# A nanobody against the SCP2 domain-containing protein from Nocardia

The target is an SCP2 domain-containing protein from Nocardia, and the binder is a nanobody, a single antibody domain that grips mainly through its loops, the CDRs. The structures and the effects on binding described here are all computed, and none has been measured in an experiment.

Target sequence: MAATSKLEYVSPEWLDAVASIVAGLLRGHDLDALDYCLCEDLTDPPPGRANTPAGTLSWFIRIRDNTFEVGGGTVDEPTVRIVADYATHHDLSRRIWAGNPDAIAAARHRRHLATTSGQLRVEGDLPAAPPTIRELITHLHDPVAEITA

Starting binder sequence: DVQLVESGGGLVQPGGSLRLSCAYSGSDFRLSSLDWYRQAPGKERELVAGIRVGLGDGADSTNYADSVKGRFTISRDSAKNTVYLQMNSLKPEDTAVYYCNAIMKRRYGARQYWGQGTQVTVSS

The two are predicted to dock like this:
């Protein structure tokens, strides 16, 4: 029995749902040694959607002090920052991978092309993230895509 | 100011039953998930059963270790802020200290908490 309702990307309701998804993915993991923050700054969001003075629609996941937070807005010094245009990133974030190797490879290739073209920028070393963080990021995609309008 | 209080452990013969309780409290926090782990002497701590509170009005979901499926049942009574582990058909290999582990959520963020543990001994 599953009922899926779509939530506006990076809305308060969406952030609450993502926090619940993150909680589920972190179950049983020891968070004591982790100090990590992933921030996404989405540029050129739809009119009225920006939530930062710089005009981005931003959100973050922070793990620190044996706790985590999912919040709206930007962070001054995250461990990794992703800066991407809203339209491209919104489209990519809604695509279900469902363990399809071709879909995953296509997403990775598109991310690479967006990075080289300047449509997406990653500050920090995302591949070097601790195993718990890498697992979180990997498994977060589809559940979030399923709830995103 | 979150508190987890485990109870219900004890000594029981093989084939017997016990019900463990984990009562959680804390203003401004709501349960996101609660797991029962166990640790026997000289062994690593292992997940026994877990419950994840459903999103919105969705149903809770549960999961079990293969070694306890069909014998243990996890359930939640939200009115009493308590999660139960009903343990039936107990075996000597179920002997361990049982711990509850809860993720408690508020509007932004959540925190993991561990209980102090309760001893379950299954012996002739």

Residues are numbered sequentially along each chain shown, not by an antibody scheme.

## The site and the starting contacts

The target's site combines a helical stretch (Pro12 to Leu26), a loop (Arg27 to Asp32), and a strand (Thr67 to Val70) led in by Asp65 and Asn66. Its surface is mixed: small residues such as Ala19, Ser20 and Ala23 line the helix near the aromatic Phe68, with acidic Asp16 on one side and basic Arg27 on the other.

In the starting model, binder Asp35 forms a salt bridge with target Arg27, and binder Asn63 hydrogen-bonds to the same residue. Binder Ser33 and Tyr37 add contacts to Arg27 and Gly28. CDR3 supplies most of the rest. This sequence is the first working design, and each candidate is compared with the working design of the moment.

## CDR3 along the target strand

The first candidate carries two edits, L34K in CDR1 and R111H in CDR3. Leu34 has no steady contact with the target, while Arg111 lies against target Thr67. The candidate scores below the working design, which stays unchanged. The model gives no reliable placement for Lys34 or His111, so new contacts cannot be described. Lys34 puts a charge where a hydrophobic side chain was, which may disturb the binder itself, but the two edits are not separated.

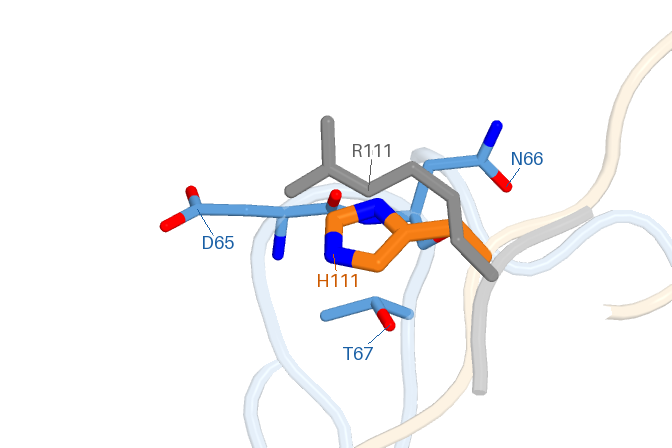
The R111H edit near target Asp65, Asn66 and Thr67, with the old side chain in gray, the new one in orange and the target in blue. These views use one predicted model apiece and draw its polar contacts as dashes; the text counts only contacts that most of the models share.

The next candidate makes one edit, A110T. The backbone of Ala110 hydrogen-bonds to target Thr67 and pairs with the backbone of Phe68, and its small side chain rests on Phe68. Computed binding goes down, and Ala110 is kept. No dependable pose is available for Thr110. A likely reason is size: threonine is bulkier than alanine at a spot where the backbone runs close to the target.

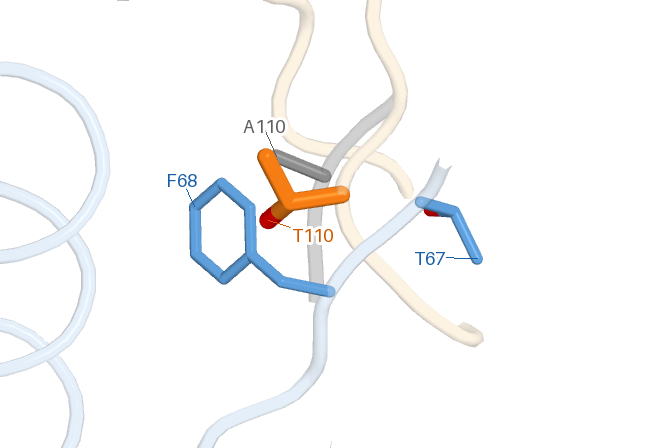
The A110T edit beside target Thr67 and Phe68.

I103G removes a whole side chain. Ile103, also in CDR3, makes hydrophobic contact with target Ala23 and lies along Arg27. The candidate is expected to be a weaker binder, so Ile103 remains. The pose of the variant is uncertain, but glycine has no side chain to cover Ala23 or Arg27, and that lost contact probably matters.

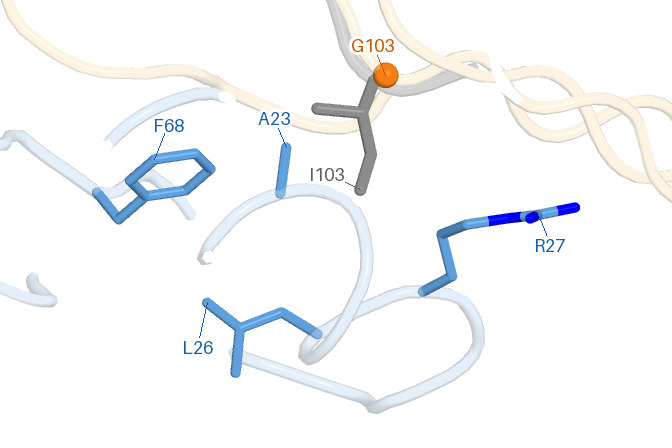
The I103G edit facing target Ala23, Leu26, Arg27 and Phe68.

A110T returns in the next candidate, now joined by Q112W. The side chain of Gln112 hydrogen-bonds to the backbone of target His29, and its own backbone hydrogen-bonds to Asn66. The pair underperforms the working design in silico and is set aside. Neither new residue is placed with confidence. Since A110T alone also scores lower, this result says little about Trp112, although tryptophan does lack the amide group that glutamine offers His29.

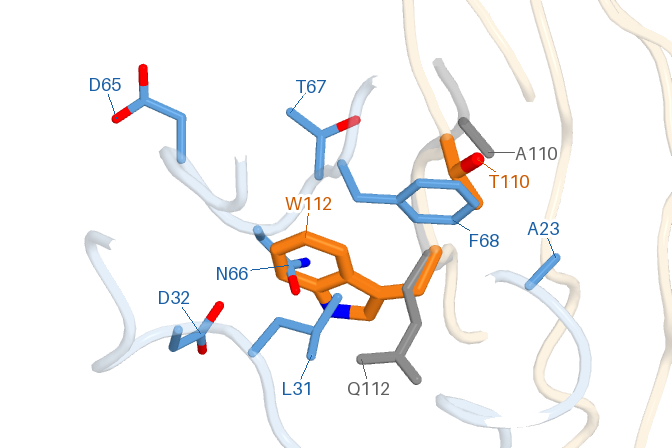
The A110T and Q112W edits near target His29's neighbors Leu31 and Asp32, and near Asp65 to Phe68 and Ala23.

Y108I and R111L come together. Tyr108 makes only light contact with target Leu15, Glu69, Val70 and Gly71, and Arg111 again lies against Thr67. The double edit is expected to hurt, and the working design stands. The model does not settle on a pose for either new side chain. Both edits give up polar groups for plain hydrophobic ones, which may suit this mixed surface less well, but the loss cannot be assigned to one of them.

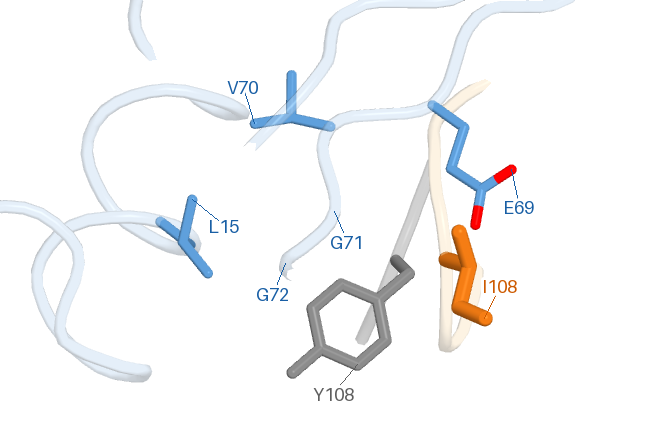
The Y108I edit near target Leu15, Glu69, Val70, Gly71 and Gly72.

Y108R tests the same tyrosine alone, exchanging an aromatic ring for a long, positively charged chain. Computed binding is essentially level, and the edit is not carried forward. The backbone of Arg108 now pairs with the backbone of target Gly72. Such a bond does not depend on the side chain's chemistry, which may be why so large a change costs little here.

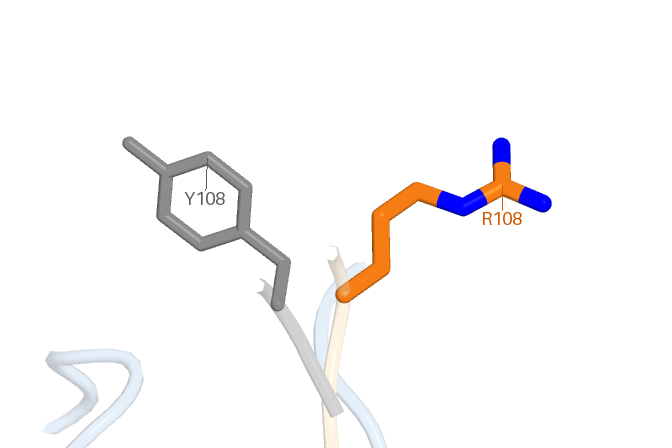
The Y108R edit, with the old binder laid onto the new pose and no target residue close enough to be drawn.

## Charges facing Arg27 and Asp16

The next candidate combines R52Y in CDR2 with R107Y in CDR3. Arg52 sits close to target Arg27, a pairing of like charges, while Arg107 only grazes Pro12 and Asp16. The candidate scores below the working design, and both arginines stay. Tyr52 does remove a charge clash, yet the prediction still falls. With no trustworthy pose and two edits at once, the contacts do not explain why.

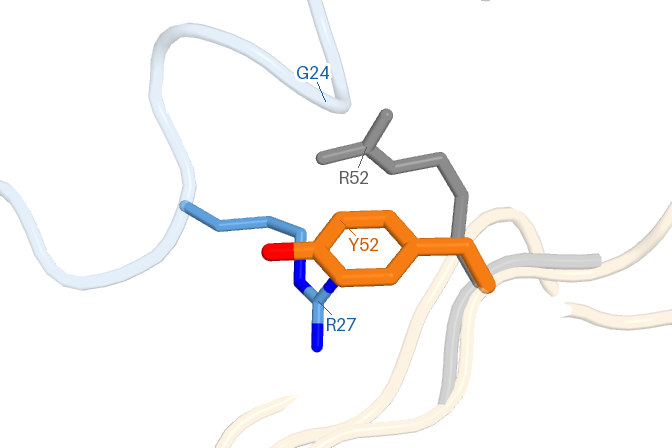
The R52Y edit near target Gly24 and Arg27.

K105M and Q112E follow, both in CDR3. Lys105 forms a salt bridge with target Asp16 and rests on Ala19; Gln112 keeps its bonds to His29 and Asn66. Computed binding goes down, and neither edit is adopted. The new contacts are unresolved. Methionine is uncharged and cannot keep the salt bridge, while glutamate brings a negative charge in place of a neutral amide. Either change could be costly, and this candidate cannot say which.

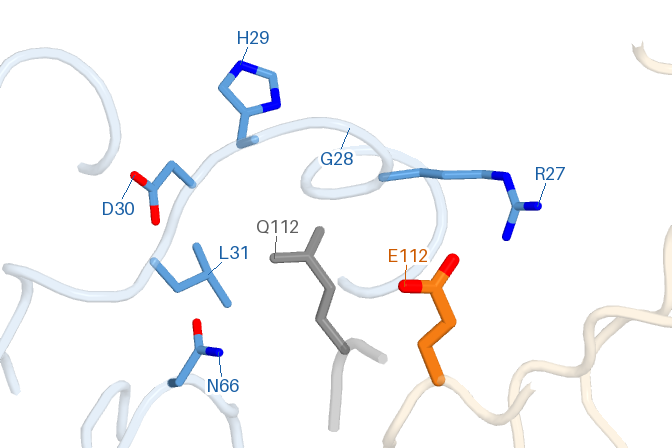
The Q112E edit near target Arg27 to Leu31 and Asn66.

## Position 110 beside Phe68

A110L puts a larger hydrophobic side chain where Ala110 touches target Phe68 and its backbone bonds to Thr67 and Phe68. The candidate is expected to be a weaker binder, and alanine is retained. Leu110 has no dependable pose. Leucine is hydrophobic, as Phe68 is, so polarity is an unlikely culprit; bulk is the simpler inference, in keeping with the result for Thr110.

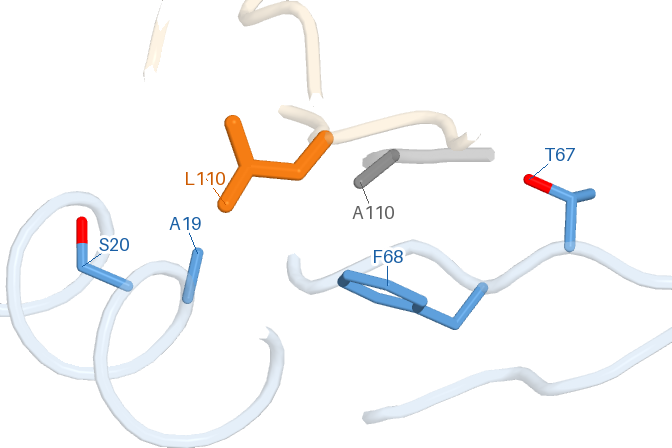
The A110L edit near target Ala19, Ser20, Thr67 and Phe68.

## CDR1 against the helix

S32Y exchanges a small polar residue in CDR1 for a large aromatic one. Ser32 has only slight contact with target Ser20 and Ala23. The candidate outperforms the working design in silico and replaces it. Tyr32 now lies against Ala19, Ser20, Ala23 and Phe68. Its broad ring probably covers small helix residues that serine could hardly reach.

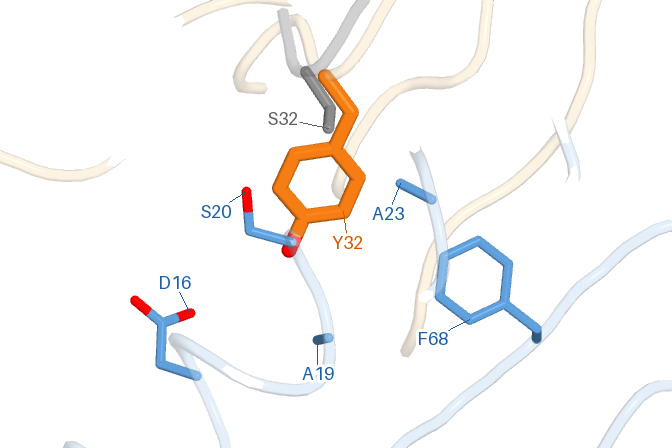
The S32Y edit against target Asp16, Ala19, Ser20, Ala23 and Phe68.

## The tip of CDR3

With Tyr32 in place, K105M is tried again, this time with G109S. Lys105 still holds its salt bridge with target Asp16, and Gly109 lightly touches Thr67, Phe68 and Glu69. Computed binding goes up by a large margin, and both edits enter the working design. Met105 settles on Ala19 and Ser20, and Ser109 on Glu69. The binder also shifts: Tyr32 gains a hydrogen bond to the backbone of Gly24, Arg107 comes against Asp16, and the backbone bond from Gln112 to Asn66 is lost. Hydrophobic contact from Met105 may outweigh the lost salt bridge, but the gain belongs to the pair and the shifted pose together.

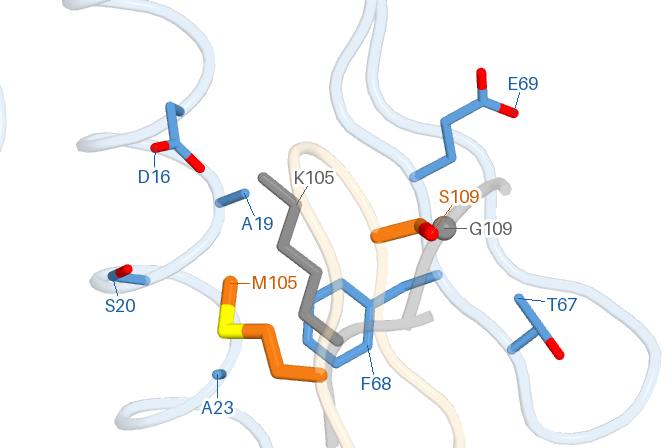
The K105M and G109S edits near target Asp16, Ala19, Ser20, Ala23, Thr67, Phe68 and Glu69.

A110G trims position 110 to the smallest residue. In the current pose Ala110 touches target Phe68 and pairs with its backbone. The candidate scores above the working design and takes its place. Gly110 keeps the backbone pairing, while binder Ile103 and Met105 both gain contact with Phe68. Less bulk at 110 may let these hydrophobic neighbors come closer.

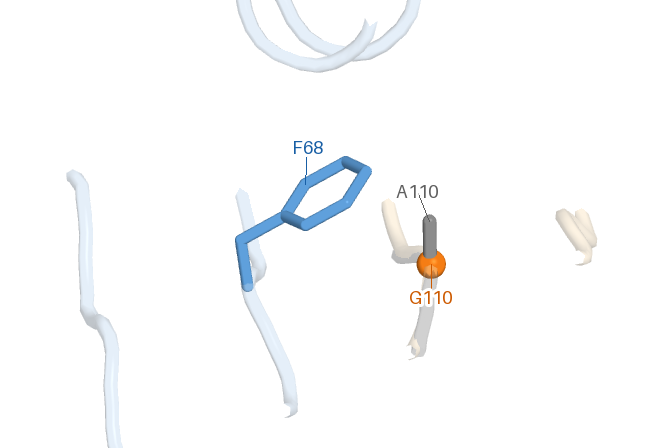
The A110G edit beside target Phe68.

S109T adds a methyl group to Ser109, which lies against target Glu69. The prediction is practically unchanged, and serine stays. Thr109 makes only loose contact with Ala19, Thr67, Phe68 and Glu69, while Tyr32 gains a hydrogen bond to the backbone of Ser20. These small shifts may offset each other.

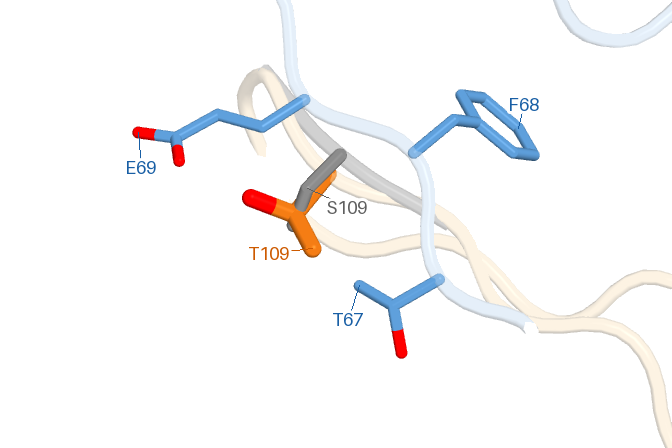
The S109T edit near target Thr67, Phe68 and Glu69.

R107Q removes a positive charge from a residue resting against target Asp16. The candidate matches the working design in computed binding, and Arg107 is kept. Gln107 still rests against Asp16, which suggests that contact here does not rely on a full charge.

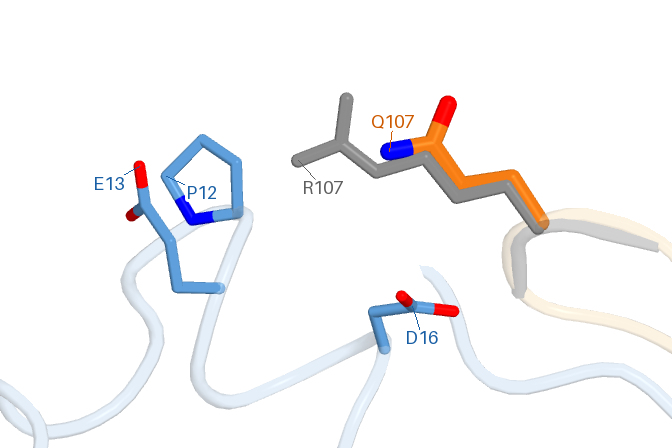
The R107Q edit near target Pro12, Glu13 and Asp16.

S109M replaces the short polar Ser109 with a long hydrophobic side chain. Again there is no clear difference, and the working design is left as it is. Met109 keeps the contact with Glu69, so this position seems to tolerate different sizes and polarities.

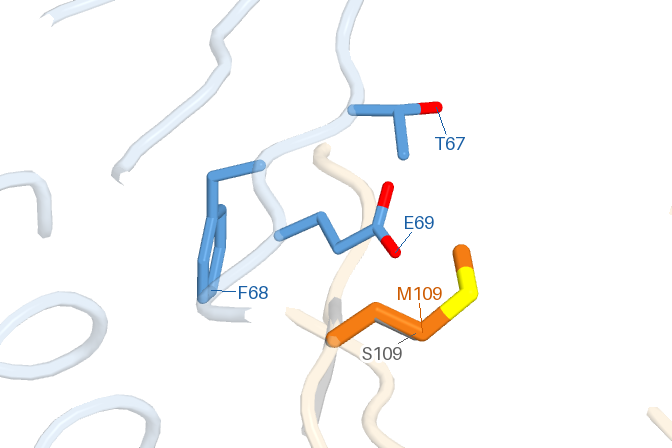
The S109M edit near target Thr67, Phe68 and Glu69.

G110K places a long, charged side chain where Gly110 pairs with the backbone of target Phe68. The candidate falls far below the working design and is rejected. No reliable pose emerges for Lys110. Both its bulk and its charge are likely to fit poorly beside Phe68.

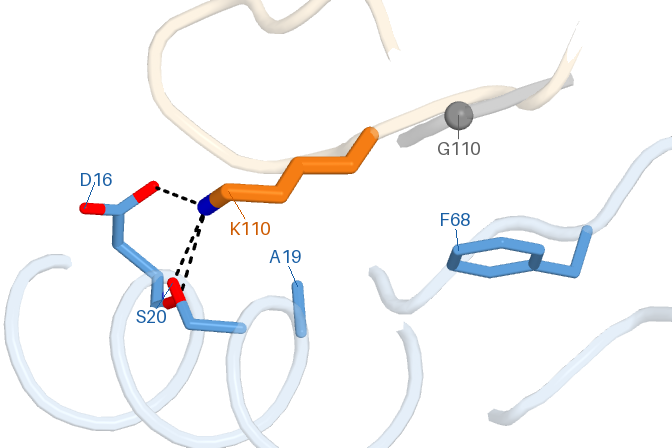
The G110K edit near target Asp16, Ala19, Ser20 and Phe68.

## The final interface

The best design overall carries S32Y, K105M, G109S and A110G, and its computed binding is far above that of the starting sequence.

Final binder sequence: DVQLVESGGGLVQPGGSLRLSCAYSGSDFRLYSLDWYRQAPGKERELVAGIRVGLGDGADSTNYADSVKGRFTISRDSAKNTVYLQMNSLKPEDTAVYYCNAIMMRRYSGRQYWGQGTQVTVSS

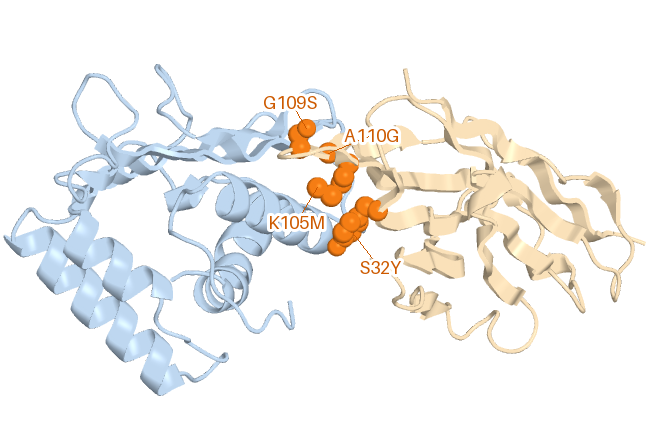
The whole final complex, with the target in pale blue, the binder in pale orange and the side chains that differ from the start as orange spheres.

## What this target wants from a binder

The predictions favor hydrophobic cover over the helix and Phe68. Tyr32 suits Ala23 and Gly24, Ile103 spans Ala23, Arg27 and Phe68, and Met105 reaches Ala19, Ser20, Ala23 and Phe68. Removing the side chain at 103 is expected to hurt. Support for Met105 comes only from its pairing with Ser109; an earlier pairing with Glu112, before Tyr32 was present, scored lower.

Position 110 should be as small as possible. Glycine is predicted to be better than alanine, whereas threonine, leucine and lysine all score lower. Its backbone pairing with Phe68 is worth preserving.

Around Arg27, the final model keeps an acidic residue at 35 and a polar one at 63, though neither was varied. Gln112 bonds through its side chain to the backbones of His29 and Leu31, and through its backbone to Asn66. Keeping it is prudent, but its replacements were tested only alongside other edits. The same doubt covers Arg111, which contacts Asn66 and Thr67, and Arg52.

Positions 107 and 109 look more forgiving: glutamine serves about as well as arginine at 107, and threonine or methionine about as well as serine at 109. At 108, arginine matched tyrosine in the starting design, but the final model gives Tyr108 fuller contact with Pro12, Leu15 and Asp16, so that tolerance may not carry over. Above all, the predictions advise against bulk or charge at 110 and against losing the hydrophobic side chain at 103.